Client: What chemical problem does this site on the Ruegeria atlantica nuclear transport factor 2 family protein pose?

Consultant: A binder must cover greasy side chains on helices and loops while accommodating the charged groups and exposed backbone beside them. All structures and binding effects here are computed, not measured.

Client: The target sequence is: MSDKDRMDALARQYLQAIESGDVSEMLNLFAEDATATSPISGKQPARDFYANVMKITHDRTTVHKNTFADTSGAPQMAVHFNYTRTIHDGHPETIECVDLFELSEDKSRFKSVRIIYDTAPVLVDFGEA

The starting minibinder is: MSREELIREVEEAIRKVEEEKAKLKEIAAVIVKMMRNREAISEELYRLLEEANRQALKQLFDAYYLEYDLREILRKLERGEL

Predicted starting complex, target first:
Amino acid sequence: MSDKDRMDALARQYLQAIESGDVSEMLNLFAEDATATSPISGKQPARDFYANVMKITHDRTTVHKNTFADTSGAPQMAVHFNYTRTIHDGHPETIECVDLFELSEDKSRFKSVRIIYDTAPVLVDFGEA
Amino acid sequence: MSREELIREVEEAIRKVEEEKAKLKEIAAVIVKMMRNREAISEELYRLLEEANRQALKQLFDAYYLEYDLREILRKLERGEL
Repeated sequence: MSDKDRMDALARQYLQAIESGDVSEMLNLFAEDATATSPISGKQPARDFYANVMKITHDRTTVHKNTFADTSGAPQMAVHFNYTRTIHDGHPETIECVDLFELSEDKSRFKSVRIIYDTAPVLVDFGEA
Repeated sequence: MSREELIREVEEAIRKVEEEKAKLKEIAAVIVKMMRNREAISEELYRLLEEANRQALKQLFDAYYLEYDLREILRKLERGEL
């Protein structure tokens, strides 16, 4: 399987795991000690990050926009997508995400993710009156 | 402590988390309002507000996680699963 095919499959599987909200499905894509960094909660083990956000989000959909590889061939990729979800008792809201990943040496799993989106409008996602 | 007493204590904890969520939303709204007035504030002030906003939103997410866990505890107590 080419590196392109691996990255395309990982991007597809990542977005599917987001939509399902299945923490085990998500963590199967990550190395055991992988980390997730979000613009709000900072760096933490990926298992903790995804377990927590899946508790309070539902009705999750994604619209894939693009997948990017490192131009120097480093084991890195990025996924650009729109992510619509409802937080607890709020309304469906969309954030535009760019998730940056470090890959394992064999490019089969994520070692880390850095999640990037604009935090200023996120208060609306909690059902701000 | 009886099961009924435990239920009442968990319900009280949930009420306190709901109060905390409301206050955090108010705080975050003030910060965001200032950030949206971008042309009236210095770059330094904007960066400080941006960091304060992140901290407030982090606390708000954490309050929602805590509420979820408490409501799961309440549900299990009410069903006799604990």

Where do they meet?

Consultant: Mostly along the binder's second helix, where Leu57, Leu60, Phe61 and Tyr64 cover a patch including the target's Ile40, Ile56, Leu123 and Phe126. Each trial changes the current lead, initially this design.

Client: What does Y65L+E67R do?

Consultant: Predicted affinity falls. Binder Tyr65 lay against target Asn52, Val53 and Ile56, while Glu67 grazed target His88. The variant cannot be placed reliably, so neither change can be singled out.

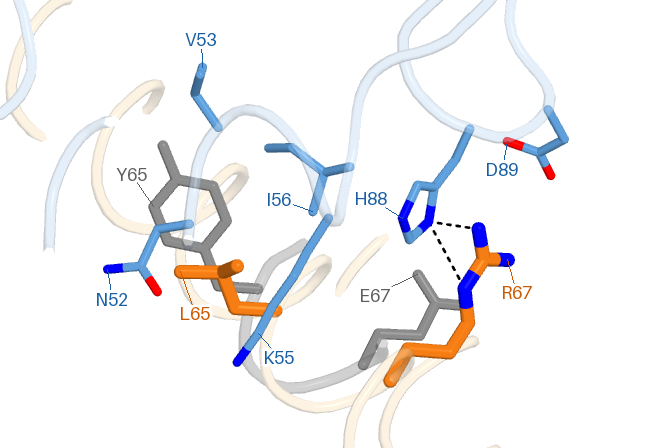
Y65L+E67R near target Asn52, Ile56 and His88, with old side chains gray, new ones orange and target residues blue. Only one of the repeated predictions is pictured each time, with dashes for its possible hydrogen bonds; the discussion ignores those that don't recur across predictions.

Client: And K25F, in the first helix?

Consultant: The calculation disfavors it. Binder Lys25 donated a hydrogen bond to the backbone of target Phe126. Phenylalanine cannot, which may be why no dependable binding mode emerges.

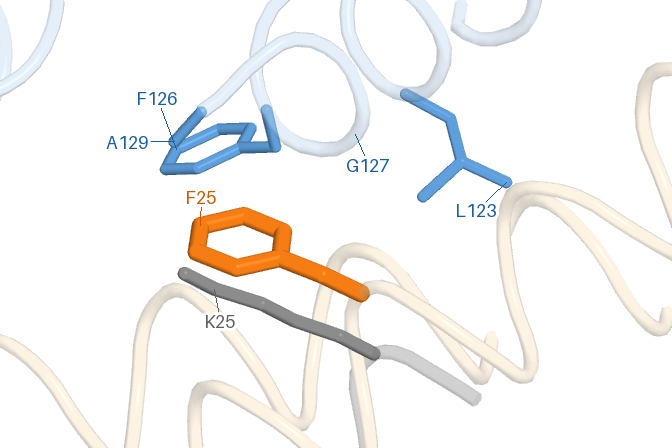
K25F beside target Leu123, Phe126 and Gly127.

Client: How about L57Q+L60E?

Consultant: Predicted affinity drops sharply, and the placement becomes uncertain. Binder Leu57 covered target Ile40, Val122 and Leu123, and Leu60 met target Phe126. Burying an amide and a charge there is probably costly.

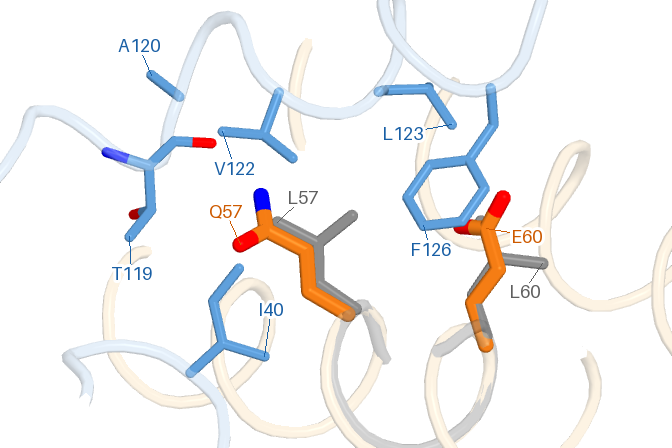
L57Q+L60E, laid onto the earlier design's pose, near target Ile40, Leu123 and Phe126.

Client: What happens with K58L+Y65F?

Consultant: It is strongly disfavored by the calculation. Binder Lys58, which rested on target Ile40 and Ser41, loses its charge, and Tyr65 loses its hydroxyl. Either could matter, but there is no trustworthy complex to inspect.

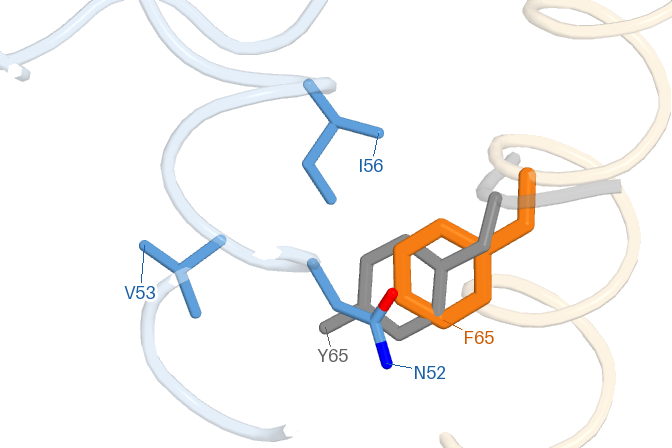
Y65F beside target Asn52, Val53 and Ile56.

Client: And R36K+Y64M?

Consultant: Predicted affinity increases, making this the current lead. Binder Arg36 had no stable partner, and Lys36 just reaches target Val124. Flexible Met64 keeps the tyrosine's contacts with target Ile56, His88 and Phe126. Elsewhere, binder Lys21 gains a hydrogen bond to target His88, while Tyr65 leaves target Val53. Neither change can take sole credit.

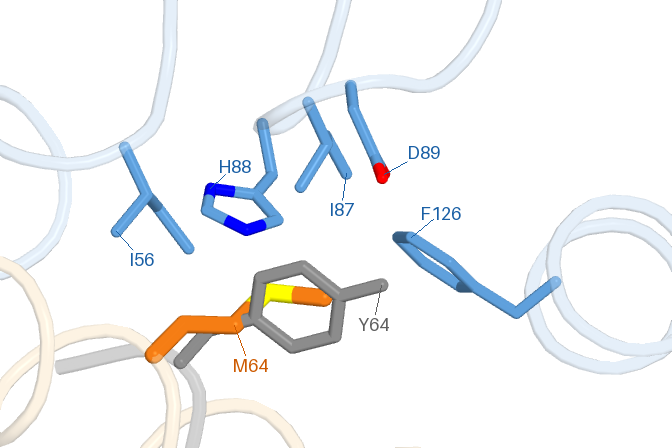
Y64M among target Ile56, His88 and Phe126.

Client: What about E50M?

Consultant: The calculation favors it, so it carries forward. Binder Glu50 made no lasting contact, whereas Met50 brushes target Thr119 and Leu123. Binder Lys36 also gains packing and a salt bridge with target Glu128. An uncharged side chain may suit this nonpolar edge better.

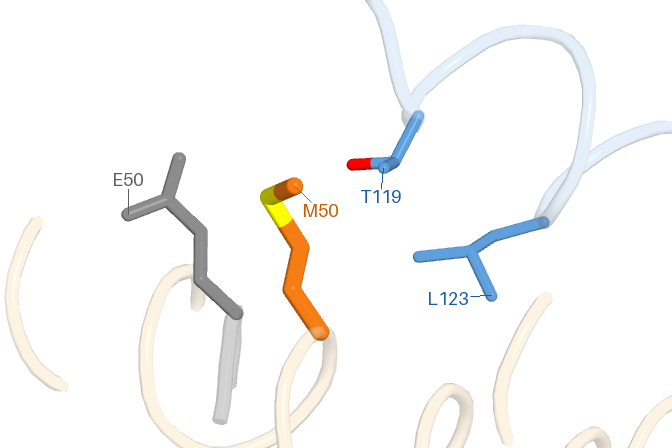
E50M near target Thr119 and Leu123.

Client: And V32F?

Consultant: Predicted affinity decreases. Binder Val32 sat against target Val124 and Gly127, and the ring also reaches target Leu123 and Glu128. Binder Ala29 gains contact with target Gly127, but Lys36 loses its packing on target Glu128, and Asn53 its hydrogen bond to the target's Leu123 backbone. The bulk may displace its neighbors.

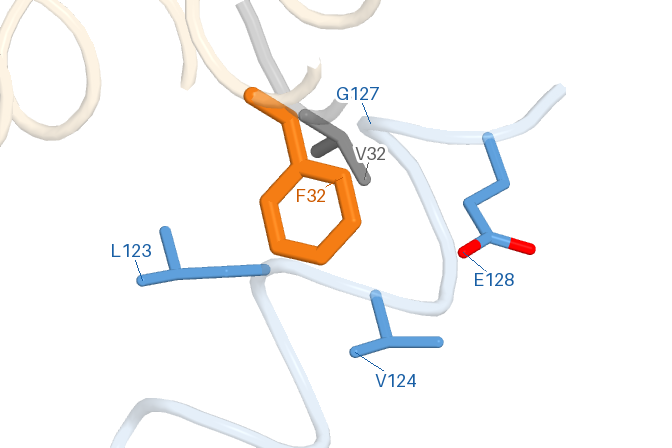
V32F against target Leu123, Val124, Gly127 and Glu128.

Client: How does N53M+Y68Q fare?

Consultant: Predicted affinity falls steeply. Besides its backbone hydrogen bond, binder Asn53 touched target Leu123 and Phe126, while Tyr68 lay along target Lys55. The variant has no reliable placement, leaving the cause unresolved.

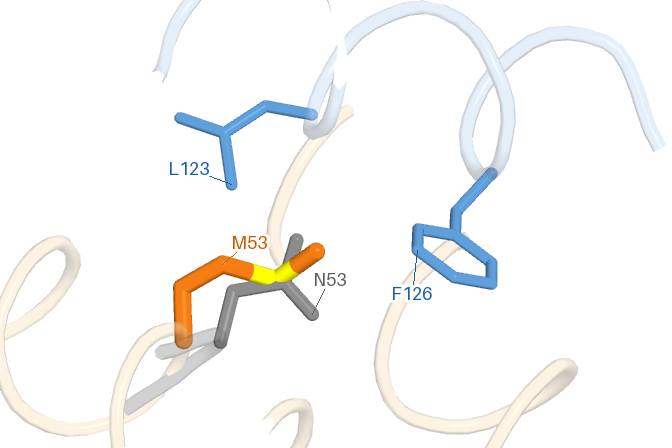
N53M beside target Leu123 and Phe126.

Client: And R54I+Y65S?

Consultant: The pair is disfavored by the calculation. Binder Ile54 still touches target Ile40 but cannot hydrogen-bond to its backbone as arginine did. Ser65 trades the ring's packing on target Asn52 and Ile56 for a hydrogen bond to Asn52. The binder's Asn53 hydrogen bond and Lys36 packing also go, and a new contact between its Met64 and target Ile87 apparently cannot compensate.

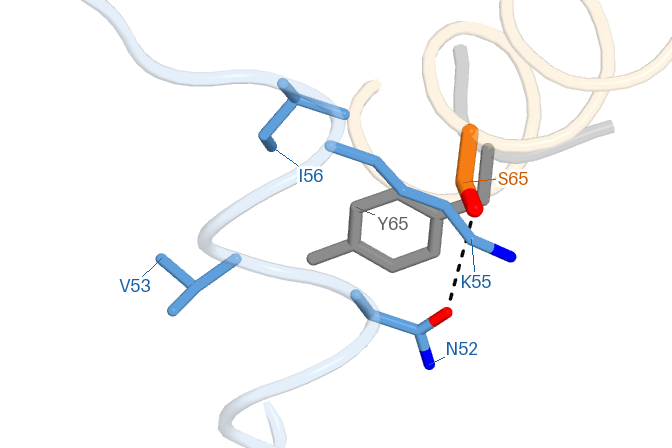
Y65S near target Asn52 and Ile56.

Client: What does K21R+R54E do?

Consultant: It lowers predicted affinity greatly. Binder Arg21 touches target His88 without lysine's hydrogen bond. Glu54 only skims target Pro39, Ile40, Thr119 and Leu123. A carboxylate cannot donate to a backbone carbonyl, a plausible part of the loss.

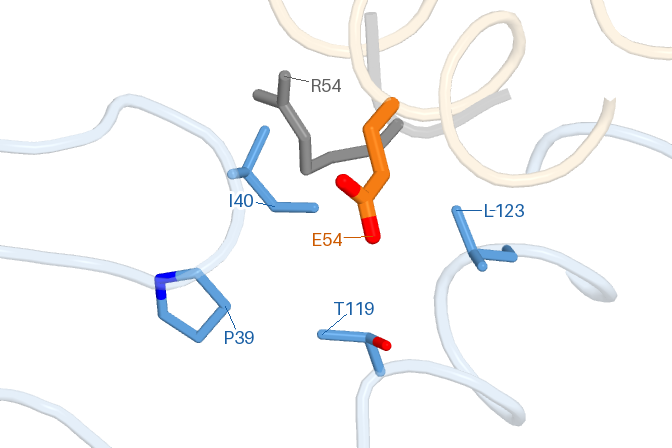
R54E near target Pro39, Ile40, Thr119 and Leu123.

Client: And K58Y?

Consultant: Predicted affinity decreases sharply. Binder Tyr58 meets target Ser41 just as lysine did, so local contacts explain little. Farther away, binder Val32, Lys36 and Asn53 lose interactions with target Val124, Glu128 and Leu123, respectively, suggesting that the binder shifts.

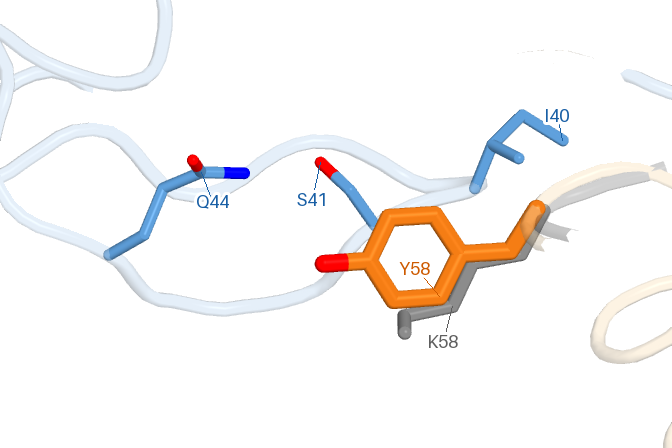
K58Y beside target Ile40, Ser41 and Gln44.

Client: What about N53L+L57V?

Consultant: Predicted affinity rises substantially, and this becomes the current lead. Binder Leu53 gives up asparagine's hydrogen bond and Phe126 contact, and nestles against target Leu123 and Val124. Smaller Val57 keeps target Leu123 and Phe126 but releases Ile40. Binder Lys36 loses packing on target Glu128. The new pair may fit this greasy helix more snugly, though their contributions are not separated.

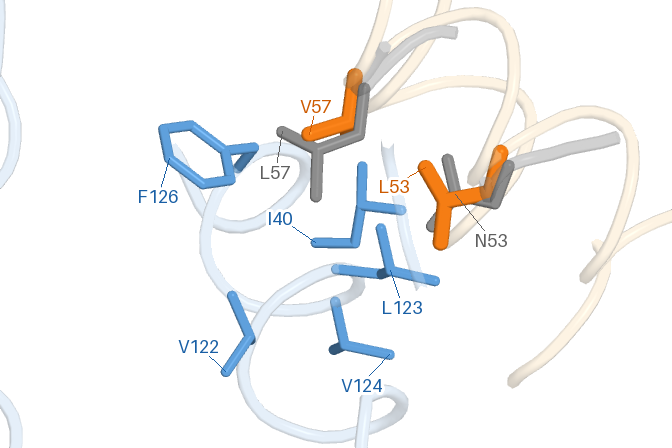
N53L+L57V against target Ile40, Leu123, Val124 and Phe126.

Client: And V32E+V57L?

Consultant: The calculation strongly disfavors it. Binder Glu32 replaces valine's packing on target Val124 and Gly127 with hydrogen bonds to their backbone, and touches target Leu123. Leu57 regains target Ile40. However, the binder's Lys36 salt bridge breaks, its Leu53 leaves target Val124, and its Phe61 leaves target Ile56. Both larger side chains could disturb the fit.

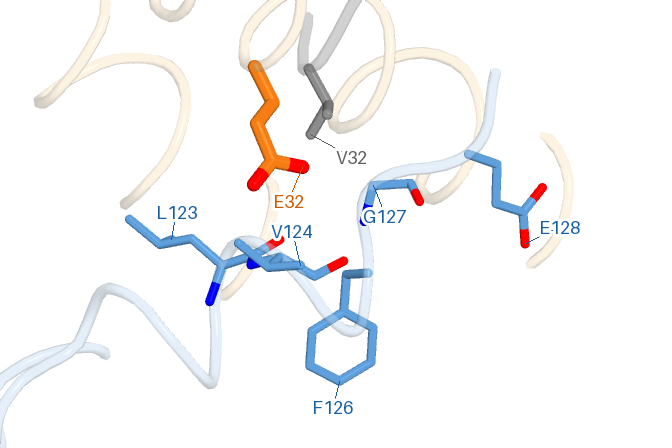
V32E near target Leu123, Val124 and Gly127.

Client: What if M64Y restores the tyrosine?

Consultant: Predicted affinity is essentially unchanged, so methionine stays. Both binder residues contact target Ile56 and His88, and tyrosine adds Ile87. Either seems to fill the space, which cautions against crediting methionine for the earlier gain.

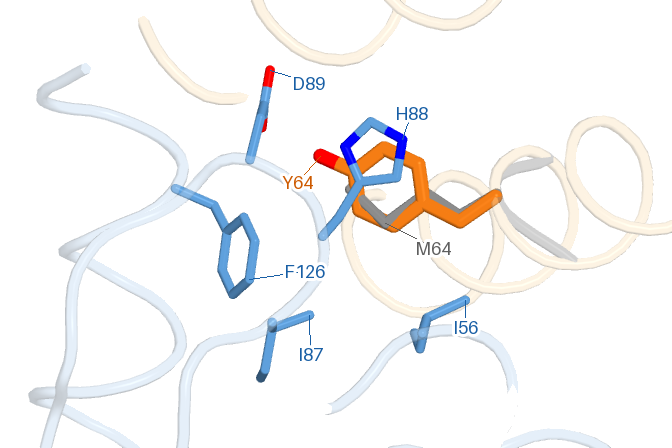
M64Y among target Ile56, Ile87 and His88.

Client: And M64K+Y65R?

Consultant: Predicted affinity plunges, and no convincing complex forms. Binder Met64 and Tyr65 both covered target Ile56. Positive charges probably suit neither that nonpolar surface nor the nearby target Lys55.

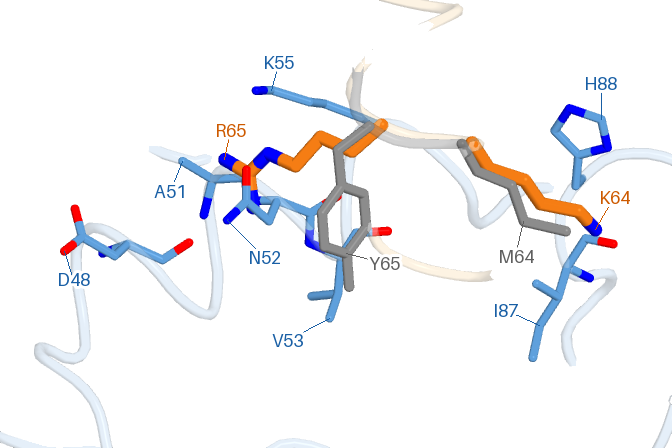
M64K+Y65R, laid onto the earlier design's pose, near target Asn52, Lys55 and His88.

Client: How about K21E?

Consultant: Predicted affinity holds about level, and the current lead stays. Binder Lys21 hydrogen-bonded to and rested on target His88, which glutamate hardly reaches. That bond seems dispensable, pointing to R54E as the likelier problem in K21R+R54E.

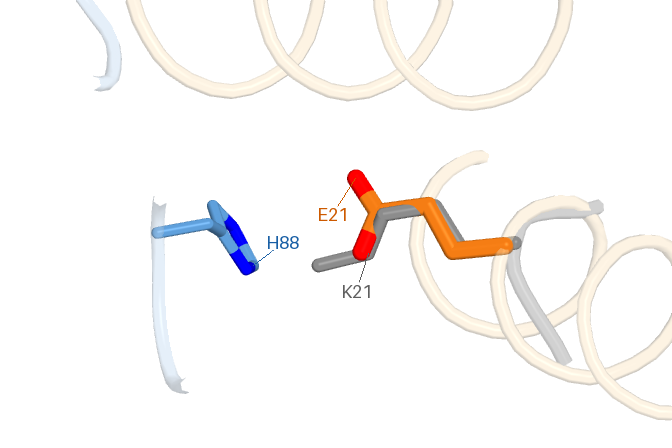
K21E beside target His88.

Client: Which design is best overall?

Consultant: The one carrying R36K+E50M+N53L+L57V+Y64M, with a confidently modelled interface and much higher predicted affinity than the start.

Its sequence is: MSREELIREVEEAIRKVEEEKAKLKEIAAVIVKMMKNREAISEELYRLLMEALRQAVKQLFDAMYLEYDLREILRKLERGEL

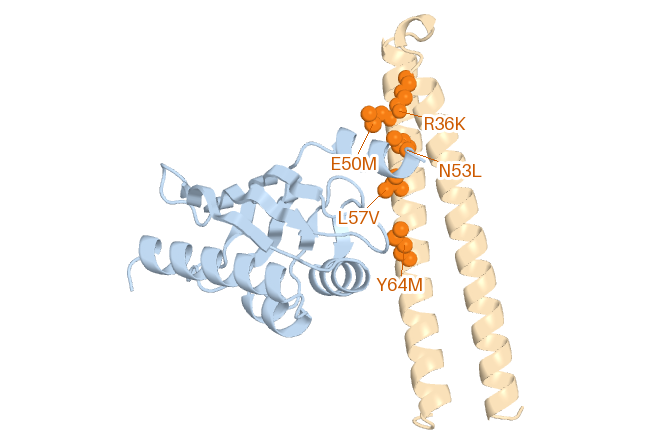
The final complex, with the target pale blue, the binder pale orange and side chains that differ from the start as orange spheres.

Client: So what does this target want from a binder?

Consultant: The predictions favor a closely fitted nonpolar center. Binder Leu53, Val57 and Leu60 cover the target's Leu123, Val124 and Phe126, while binder Phe61 spans target Ile40, Ile56, Ile87 and Phe126. At the edges, they favor compact valine at binder position 32, methionine at 50, and methionine or tyrosine at 64.

Around that center, the favored design keeps Arg54 bonded to the target's Ile40 backbone and Lys58 beside target Ser41. Binder Lys25, Lys36 and Asp69 form salt bridges with target Asp89, Glu128 and Lys55, respectively. Binder Tyr65 and Tyr68 also seem worth keeping, although their replacements always came with other changes.

The calculations argue against charges on the nonpolar patch, aromatic rings at binder positions 25, 32 and 58, and adding contacts that cost neighboring residues theirs.